# Editing a nanobody against a Colletotrichum DRBM domain-containing protein

The target was a DRBM domain-containing protein from Colletotrichum.

Target sequence: MSASSYNSQAGTWQERLKDACREANIHPPVFQIVSDRRGGRTAWSSRVTVHGRTLSARFWYDGKNINNAKEDAAEMALNYLTGSNPSWSGSYKST

Starting nanobody, numbered sequentially along the chain: QVQLQESGGGLVQAGGSLRLSCAKSGRFSLKLVIGWFRQAPGKEREFVAAIEWDSGSTNYADSVKGRFTILRDKGMNTAYLQMNSLEPEDTAVYYCAAGIFLDSDQSEYSFWGQGTQVTVSS

This is the structural model for those sequences.
Amino acid sequence: MSASSYNSQAGTWQERLKDACREANIHPPVFQIVSDRRGGRTAWSSRVTVHGRTLSARFWYDGKNINNAKEDAAEMALNYLTGSNPSWSGSYKST
Amino acid sequence: QVQLQESGGGLVQAGGSLRLSCAKSGRFSLKLVIGWFRQAPGKEREFVAAIEWDSGSTNYADSVKGRFTILRDKGMNTAYLQMNSLEPEDTAVYYCAAGIFLDSDQSEYSFWGQGTQVTVSS
């Protein structure tokens, strides 16, 4: 396996979220990468927008692990959209 | 994908009752909401009622509160719209719809049935 961030066998949160959106006949998820610099180090996180709702990753990651930020955000989105973890913020329709 | 088929429409006298059914089939991995909408001749399609499949939480249009009840039977894979105290103004084609959020906005619903006619005579 050449890349740890890729899993064509549908094991990743990003792929599961994309497939769920296709199944539900809604637009594919849109990811935003965000950063925060403190003390000469940069930390990275992600947001994902699905059907007008924006969900945030739980954690901040170093630059080597930006795909983990997207995986984190995708997990949060899927849990929200399936009802598995309704407790985090950012669940309101943005319109 | 979810597929929907409505039944139970017909002609009924004012003050009467009618129950519509919406049979669903197929798989859906996200939260499921079933909604009812209606469209009278020459008017825009309007929201009637919706139910979250798992929780049973509901939302109703003001014009039908107290007269209509949305229900679902998970074992029969069917949602129902019980319509009581029907008025001529309730005459419309009634549509079953499916989406992921409990919402009155029809743009939130991605799957639609074919519609069933309800006619309320005076």
């Amino acid at each position: 396996m050449s890349a740890s961030s890729y899993n064509s066998q549908a094991g990743t949160w990003q792929e599961r979220l994309k497939d769920a959106c296709r199944e539900a006949n809604i637009h594919p998820p849109v990811f935003q990468i965000v950063s925060d610099r403190r003390g000469g180090r940069t930390a990275w996180s992600s947001r994902v927008t699905v059907h007008g709702r924006t969900l945030s990753a739980r954690f901040w990651y170093d630059g080597k692990n930006i795909n983990n930020a997207k995986e984190d955000a995708a997990e949060m989105a899927l849990n929200y959209l399936t009802g598995s973890n309704p407790s985090w913020s950012g669940s309101y329709k943005s319109t | 994908q979810v597929q929907l088929q409505e039944s139970g429409g017909g002609l009924v006298q004012a003050g009467g009752s009618l129950r519509l059914s919406c049979a669903k089939s197929g798989r859906f991995s996200l939260k499921l909401v079933i909604g009812w909408f209606r469209q009278a001749p020459g008017k825009e399609r309007e929201f009637v009622a919706a139910i979250e499949w798992d929780s049973g939480s509901t939302n109703y249009a003001d014009s039908v509160k107290g007269r209509f009840t949305i229900l679902r039977d998970k074992g029969m894979n069917t949602a129902y719209l019980q319509m009581n105290s029907l008025e001529p103004e309730d005459t419309a084609v009634y549509y079953c719809a499916a989406g992921i959020f409990l919402d009155s906005d029809q743009s939130e619903y991605s799957f639609w049935g074919q519609g069933t006619q309800v006619t309320v005579s005076s």

All structures and outcomes here were computed, and none was verified by measurement.

## CDR1 and CDR3 around target Glu23, His51 and Leu81

With Phe101Tyr in CDR3, the complex was predicted to form about as readily as with the starting design, which remained the parent sequence. Tyrosine kept the packing against target His51, Arg53 and Leu81, and traded contact with Tyr80 for a hydrogen bond to the Val50 backbone. Binder Lys31 lost contact with target Gly83, and binder Glu108 lost its hydrogen bond to His51, so gains and losses may have cancelled.

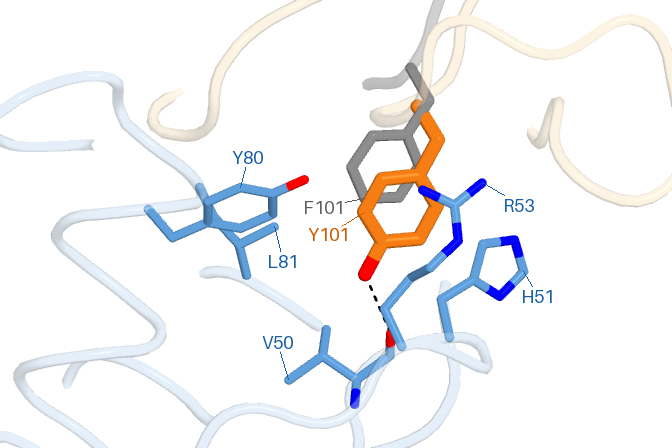
Phe101Tyr, with the old side chain gray, the new one orange, and target Val50, His51, Arg53, Tyr80 and Leu81 blue. Throughout, dashed lines are the polar contacts of just the one model drawn; the description keeps to bonds found in a majority of the models.

In simulations, the CDR1 variant Lys31Tyr was predicted to bind far less favorably than the parent sequence. Lysine had lain along target Leu81, Thr82 and Gly83, with a main-chain hydrogen bond to Leu81. The variant could not be placed reliably, but perhaps a rigid ring could not follow the flexible lysine's path.

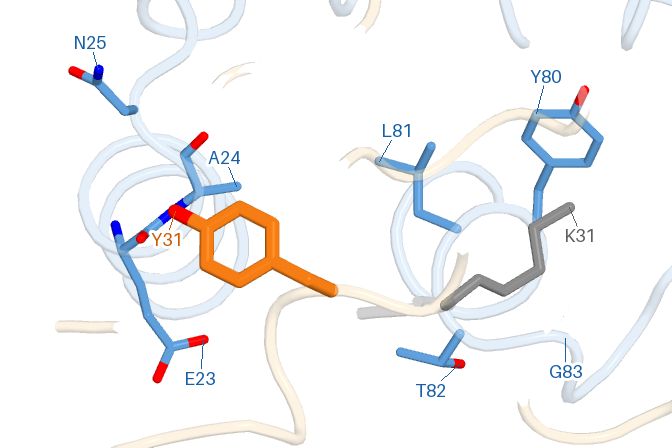
Lys31Tyr overlaid on the parent pose, near target Leu81, Thr82 and Gly83.

For Ile100Pro in CDR3, the prediction was essentially unchanged affinity. Isoleucine had packed against target His51, which proline only grazed. A new contact between binder Leu30 and target Ala24 may have compensated.

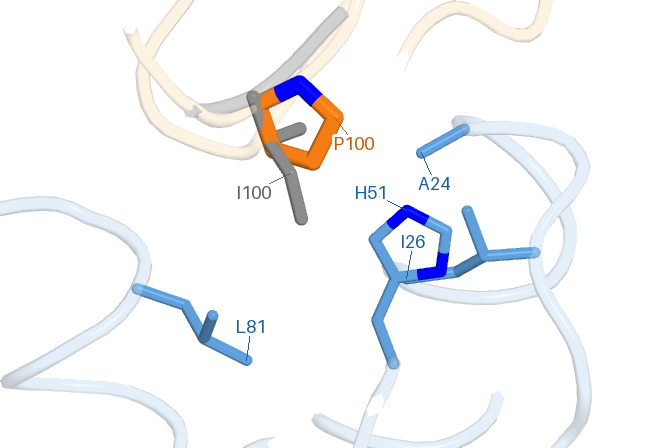
Ile100Pro beside target Ala24, Ile26, His51 and Leu81.

Asp105Asn, also in CDR3, was not expected to alter affinity. Neither residue made lasting contact with the target, which probably explained why the charge was dispensable. Binder Lys31 slipped off target Gly83 at no apparent cost.

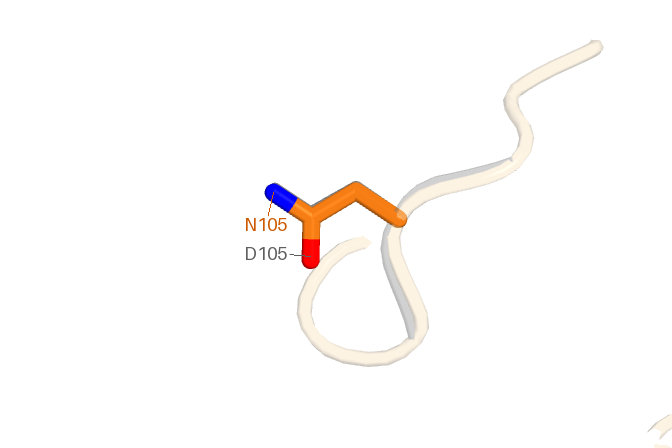
Asp105Asn, with the parent overlaid on the new pose and no target residue close enough to draw.

Upon Ser29Asn in CDR1, the modelled complex formed about as readily as before. Serine had hydrogen-bonded to target Glu23 through both backbone and side chain, whereas asparagine merely brushed Glu23 and Thr82. Those bonds seemed inessential here.

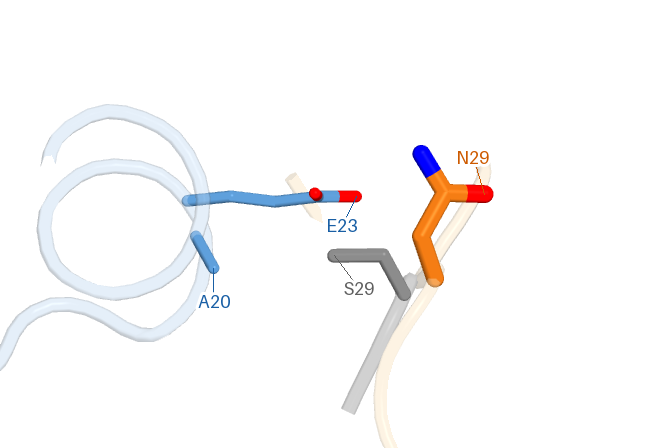
Ser29Asn beside target Ala20 and Glu23.

The Ile100Leu variant was predicted to bind more favorably and became the parent sequence. Packing at this position shifted from target His51 to Ala24, and binder Phe28 gained contact with target Glu23. Moving the side chain's branch outward may have settled both loops against that target helix.

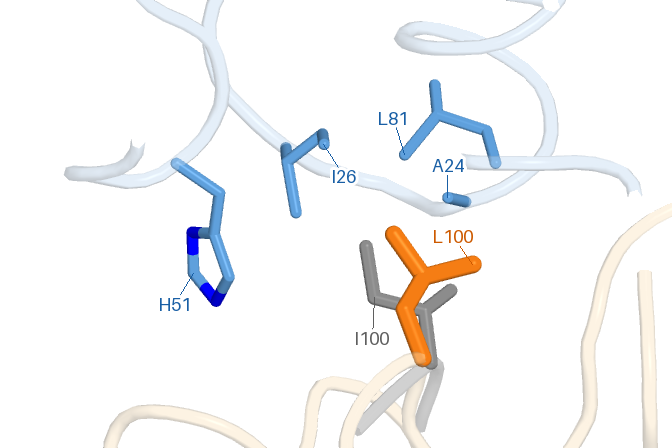
Ile100Leu among target Ala24, Ile26, His51 and Leu81.

## CDR1 along the target helices

For Ser29Val, the predicted outcome was a large loss of affinity. Valine lost both hydrogen bonds to target Glu23 and only skimmed the surface. Binder Leu100 moved from target Ala24 to His51, Phe28 left Glu23, and Glu108 lost its His51 hydrogen bond. Since asparagine had shed the serine's bonds harmlessly, the wider rearrangement was the likelier cause.

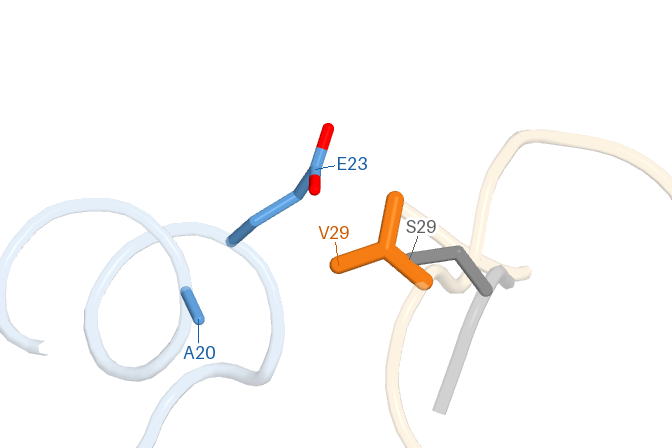
Ser29Val beside target Ala20 and Glu23.

Together, Arg27Leu, Phe28Met, Ser29Asp and Glu108Leu were expected to lower affinity sharply. Binder positions 27 and 28 kept their contacts. Asp29 retained only the backbone bond to target Glu23 and brought a like charge near it, while Leu108 gave up a hydrogen bond to target His51 and a salt bridge to Arg53 for packing on His51. Either change could have hurt, but this step did not separate the edits.

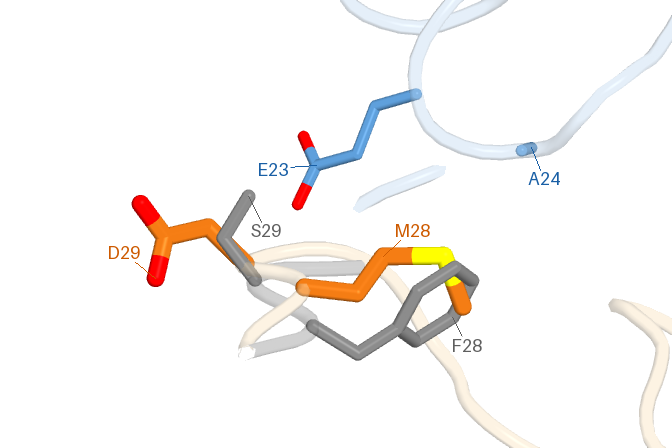
Ser29Asp and Phe28Met beside target Glu23 and Ala24.

With Lys31Arg, the complex was predicted to form about as readily as the parent's. Arginine kept the main-chain bond and packing with target Leu81, and exchanged contact with Thr82 and Gly83 for a hydrogen bond to the Tyr80 backbone. Either long, positive side chain plausibly suited this helix end, where carbonyl oxygens tend to be exposed.

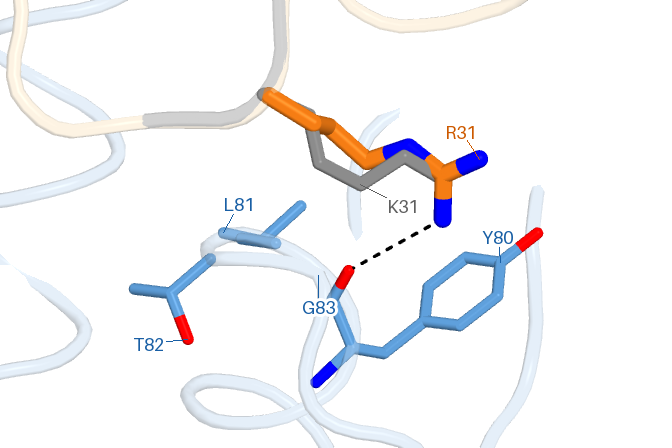
Lys31Arg beside target Tyr80, Leu81, Thr82 and Gly83.

The computed binding of the Leu30Phe variant was much less favorable than that of the parent sequence. Leucine had bridged two target helices at Ala20 and Leu81. The ring may have been too bulky for that space, although there was no dependable pose to confirm it.

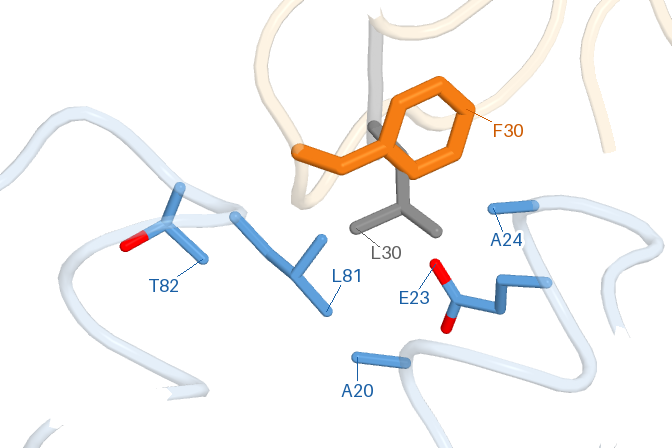
Leu30Phe among target Ala20, Ala24 and Leu81.

## Polar contacts at target Glu23, Asn25 and Arg53

For Ser110Thr in CDR3, the prediction was a gain of affinity, and the edit joined Leu100 in the parent sequence. Threonine kept the hydrogen bond to the target Ala24 backbone and the packing on Asn25, but now bonded to Asn25 through its own backbone. Its extra methyl may have steadied the loop while preserving the hydroxyl.

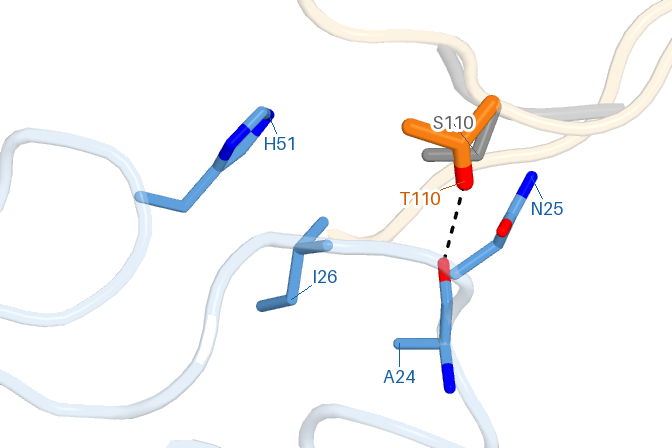
Ser110Thr beside target Ala24, Asn25, Ile26 and His51.

Ser29Val, made on this new parent sequence, was again expected to lower affinity greatly. The hydrogen bonds to target Glu23 disappeared, binder Phe28 left Glu23, and binder Leu100 swapped target Ala24 for His51. Added packing of binder Phe101 on target Leu81 did not rescue it. Valine seemed to fit poorly among these particular neighbors.

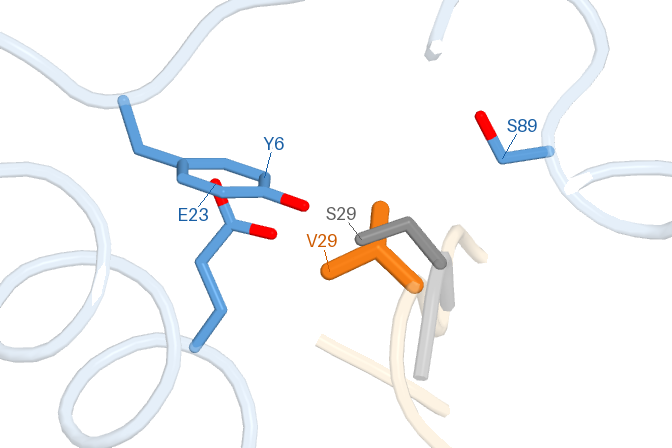
Ser29Val, with the parent overlaid on the new pose, near target Tyr6, Glu23 and Ser89.

Upon Glu108Gln in CDR3, the modelled complex formed about as readily as before. Neutral glutamine lost the salt bridge to target Arg53 and scarcely reached it or His51. In possible compensation, binder Phe101 packed against target Leu81, and the backbone of binder Ser107 bonded to His51.

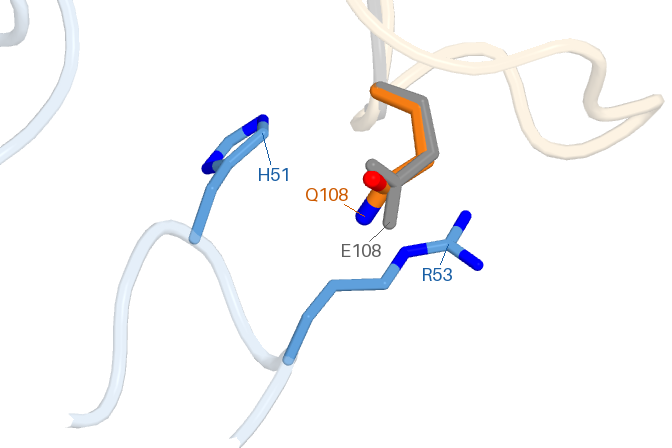
Glu108Gln, with the parent overlaid on the new pose, near target His51 and Arg53.

## Hydrophobic packing at target Ala20, Ala24 and Leu81

In simulations, the CDR1 variant Phe28Met was predicted to bind less favorably than the parent sequence. Both side chains rested on target Glu23 and Ala24, so the contacts did not explain the difference.

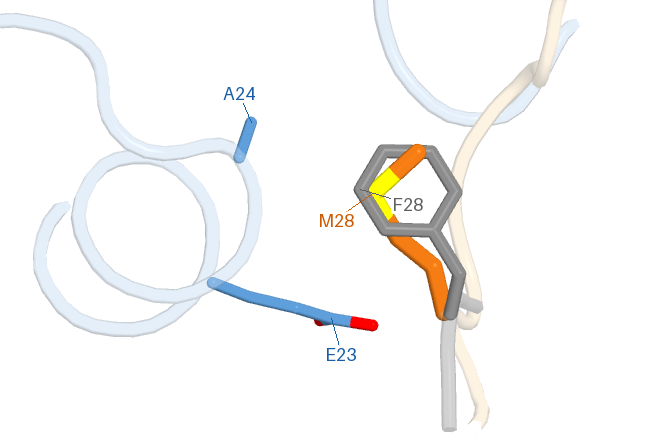
Phe28Met beside target Glu23 and Ala24.

For Leu30Tyr, the predicted outcome was a steep loss of affinity. Tyrosine kept target Ala20 and reached Glu23, Leu78 and Thr82, but lost Leu81, while binder Phe28 came off Glu23. Touching more residues apparently could not replace leucine's fit between the helices.

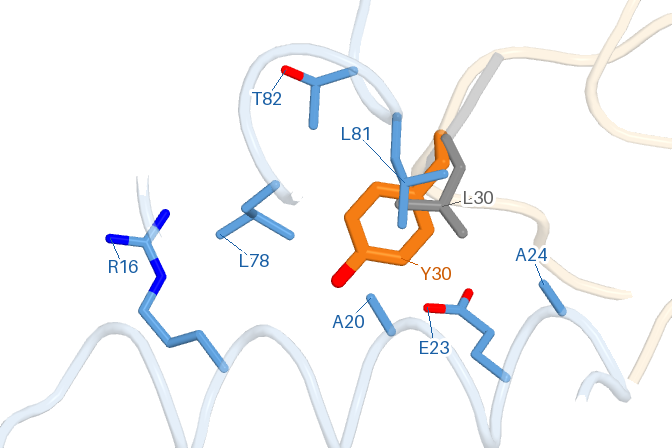
Leu30Tyr among target Ala20, Glu23, Leu78, Leu81 and Thr82.

Leu30Ile was expected to weaken binding severely. Isoleucine held on to target Leu81 but packed against Ala24 instead of Ala20. Because it matches leucine in size and is similarly hydrophobic, the result pointed to shape as the requirement here.

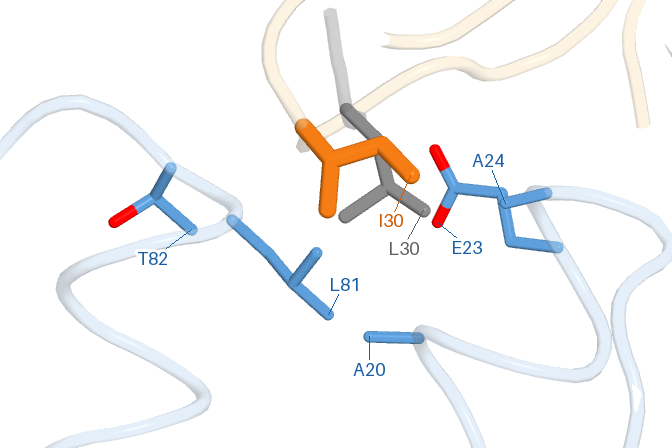
Leu30Ile among target Ala20, Ala24 and Leu81.

## CDR1 and CDR3 across the site

With Phe28Tyr, Leu30Ser, Leu100Ile and Phe101Tyr combined, the complex was predicted to form far less readily. The parent residues had covered target Ala20, Glu23, Ala24, His51, Arg53, Tyr80 and Leu81, but the variant had no trustworthy pose. Shrinking Leu30 to a polar serine was a reasonable suspect, though it was never tested alone.

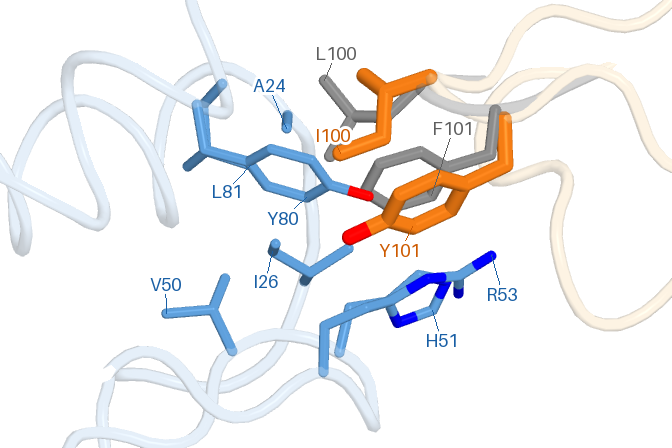
Phe101Tyr and Leu100Ile overlaid on the parent pose, near target Ala24, His51, Arg53 and Tyr80.

The variant carrying Phe28Met, Ser29Val, Lys31Arg and Leu100Ile was computed to bind more favorably and became the parent sequence. Met28 stayed on target Glu23 and Ala24, while Val29 packed against Ala20 and kept the backbone bond to Glu23. Arg31 bonded to the backbones of target Tyr80 and Leu81 and lay along Thr82 and Gly83, and Ile100 returned to His51. Binder Phe101 also gained target Leu81, and Glu108 made a backbone bond to His51.

Individually, Met28 and Val29 had hurt, Arg31 had been neutral, and Ile100 had trailed leucine, so the edits appeared to depend on one another. Valine had twice displaced Leu100 toward target His51, where isoleucine may have fitted better, but no variant isolated that pairing.

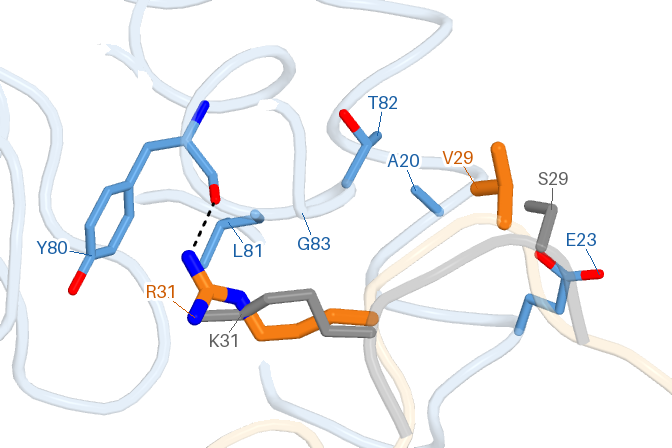
Lys31Arg and Ser29Val with target Ala20, Glu23 and Tyr80 through Gly83.

For Leu30Phe, Arg31Tyr, Phe101Trp and Phe111Tyr together, the prediction was a large loss of affinity. No reliable pose showed what became of the CDR1 contacts, Phe101's packing around target His51, or Phe111's on target Ala24 and Asn25. The rings at binder positions 30 and 31 had each been damaging alone and probably contributed.

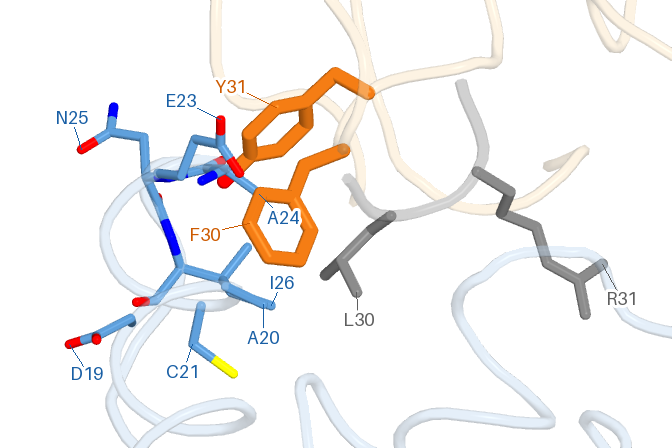
Leu30Phe and Arg31Tyr overlaid on the parent pose, near target Ala20, Glu23 and Ala24.

## The whole interface

The best design carried Phe28Met, Ser29Val, Lys31Arg and Ser110Thr, with position 100 back at isoleucine. It was predicted to bind far better than the start, through a confidently modelled interface.

Final sequence: QVQLQESGGGLVQAGGSLRLSCAKSGRMVLRLVIGWFRQAPGKEREFVAAIEWDSGSTNYADSVKGRFTILRDKGMNTAYLQMNSLEPEDTAVYYCAAGIFLDSDQSEYTFWGQGTQVTVSS

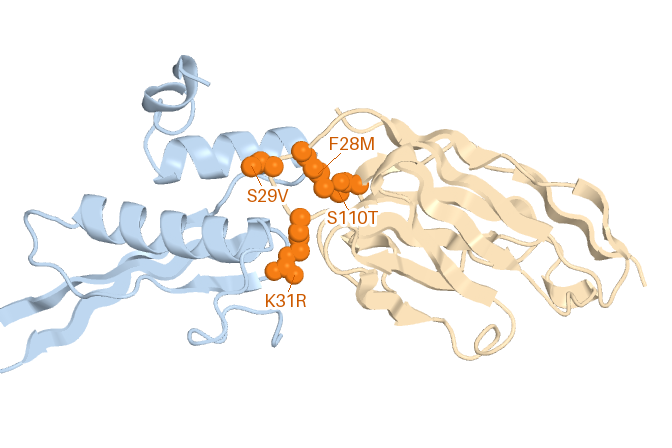
The final complex, with the target pale blue, the binder pale orange, and side chains that differ from the start as orange spheres.

The predictions most clearly favored leucine at binder position 30, spanning target Ala20 and Leu81, and a long, positive side chain at 31 against the helix end around Leu81. In CDR3, they favored threonine at 110 beside target Ala24 and Asn25, and accepted phenylalanine or tyrosine at 101 against His51 and Arg53. Binder Phe111 packed on target Ala24 and Asn25, and binder Asp103 formed a salt bridge with target Lys93, though neither was tested alone. The charges at binder positions 105 and 108 appeared optional.

At binder positions 28, 29 and 100, the predictions favored matched sets: phenylalanine, serine and leucine or, better still, methionine, valine and isoleucine alongside Arg31. They argued against replacing Leu30, putting tyrosine at 31, or introducing Met28 or Val29 alone.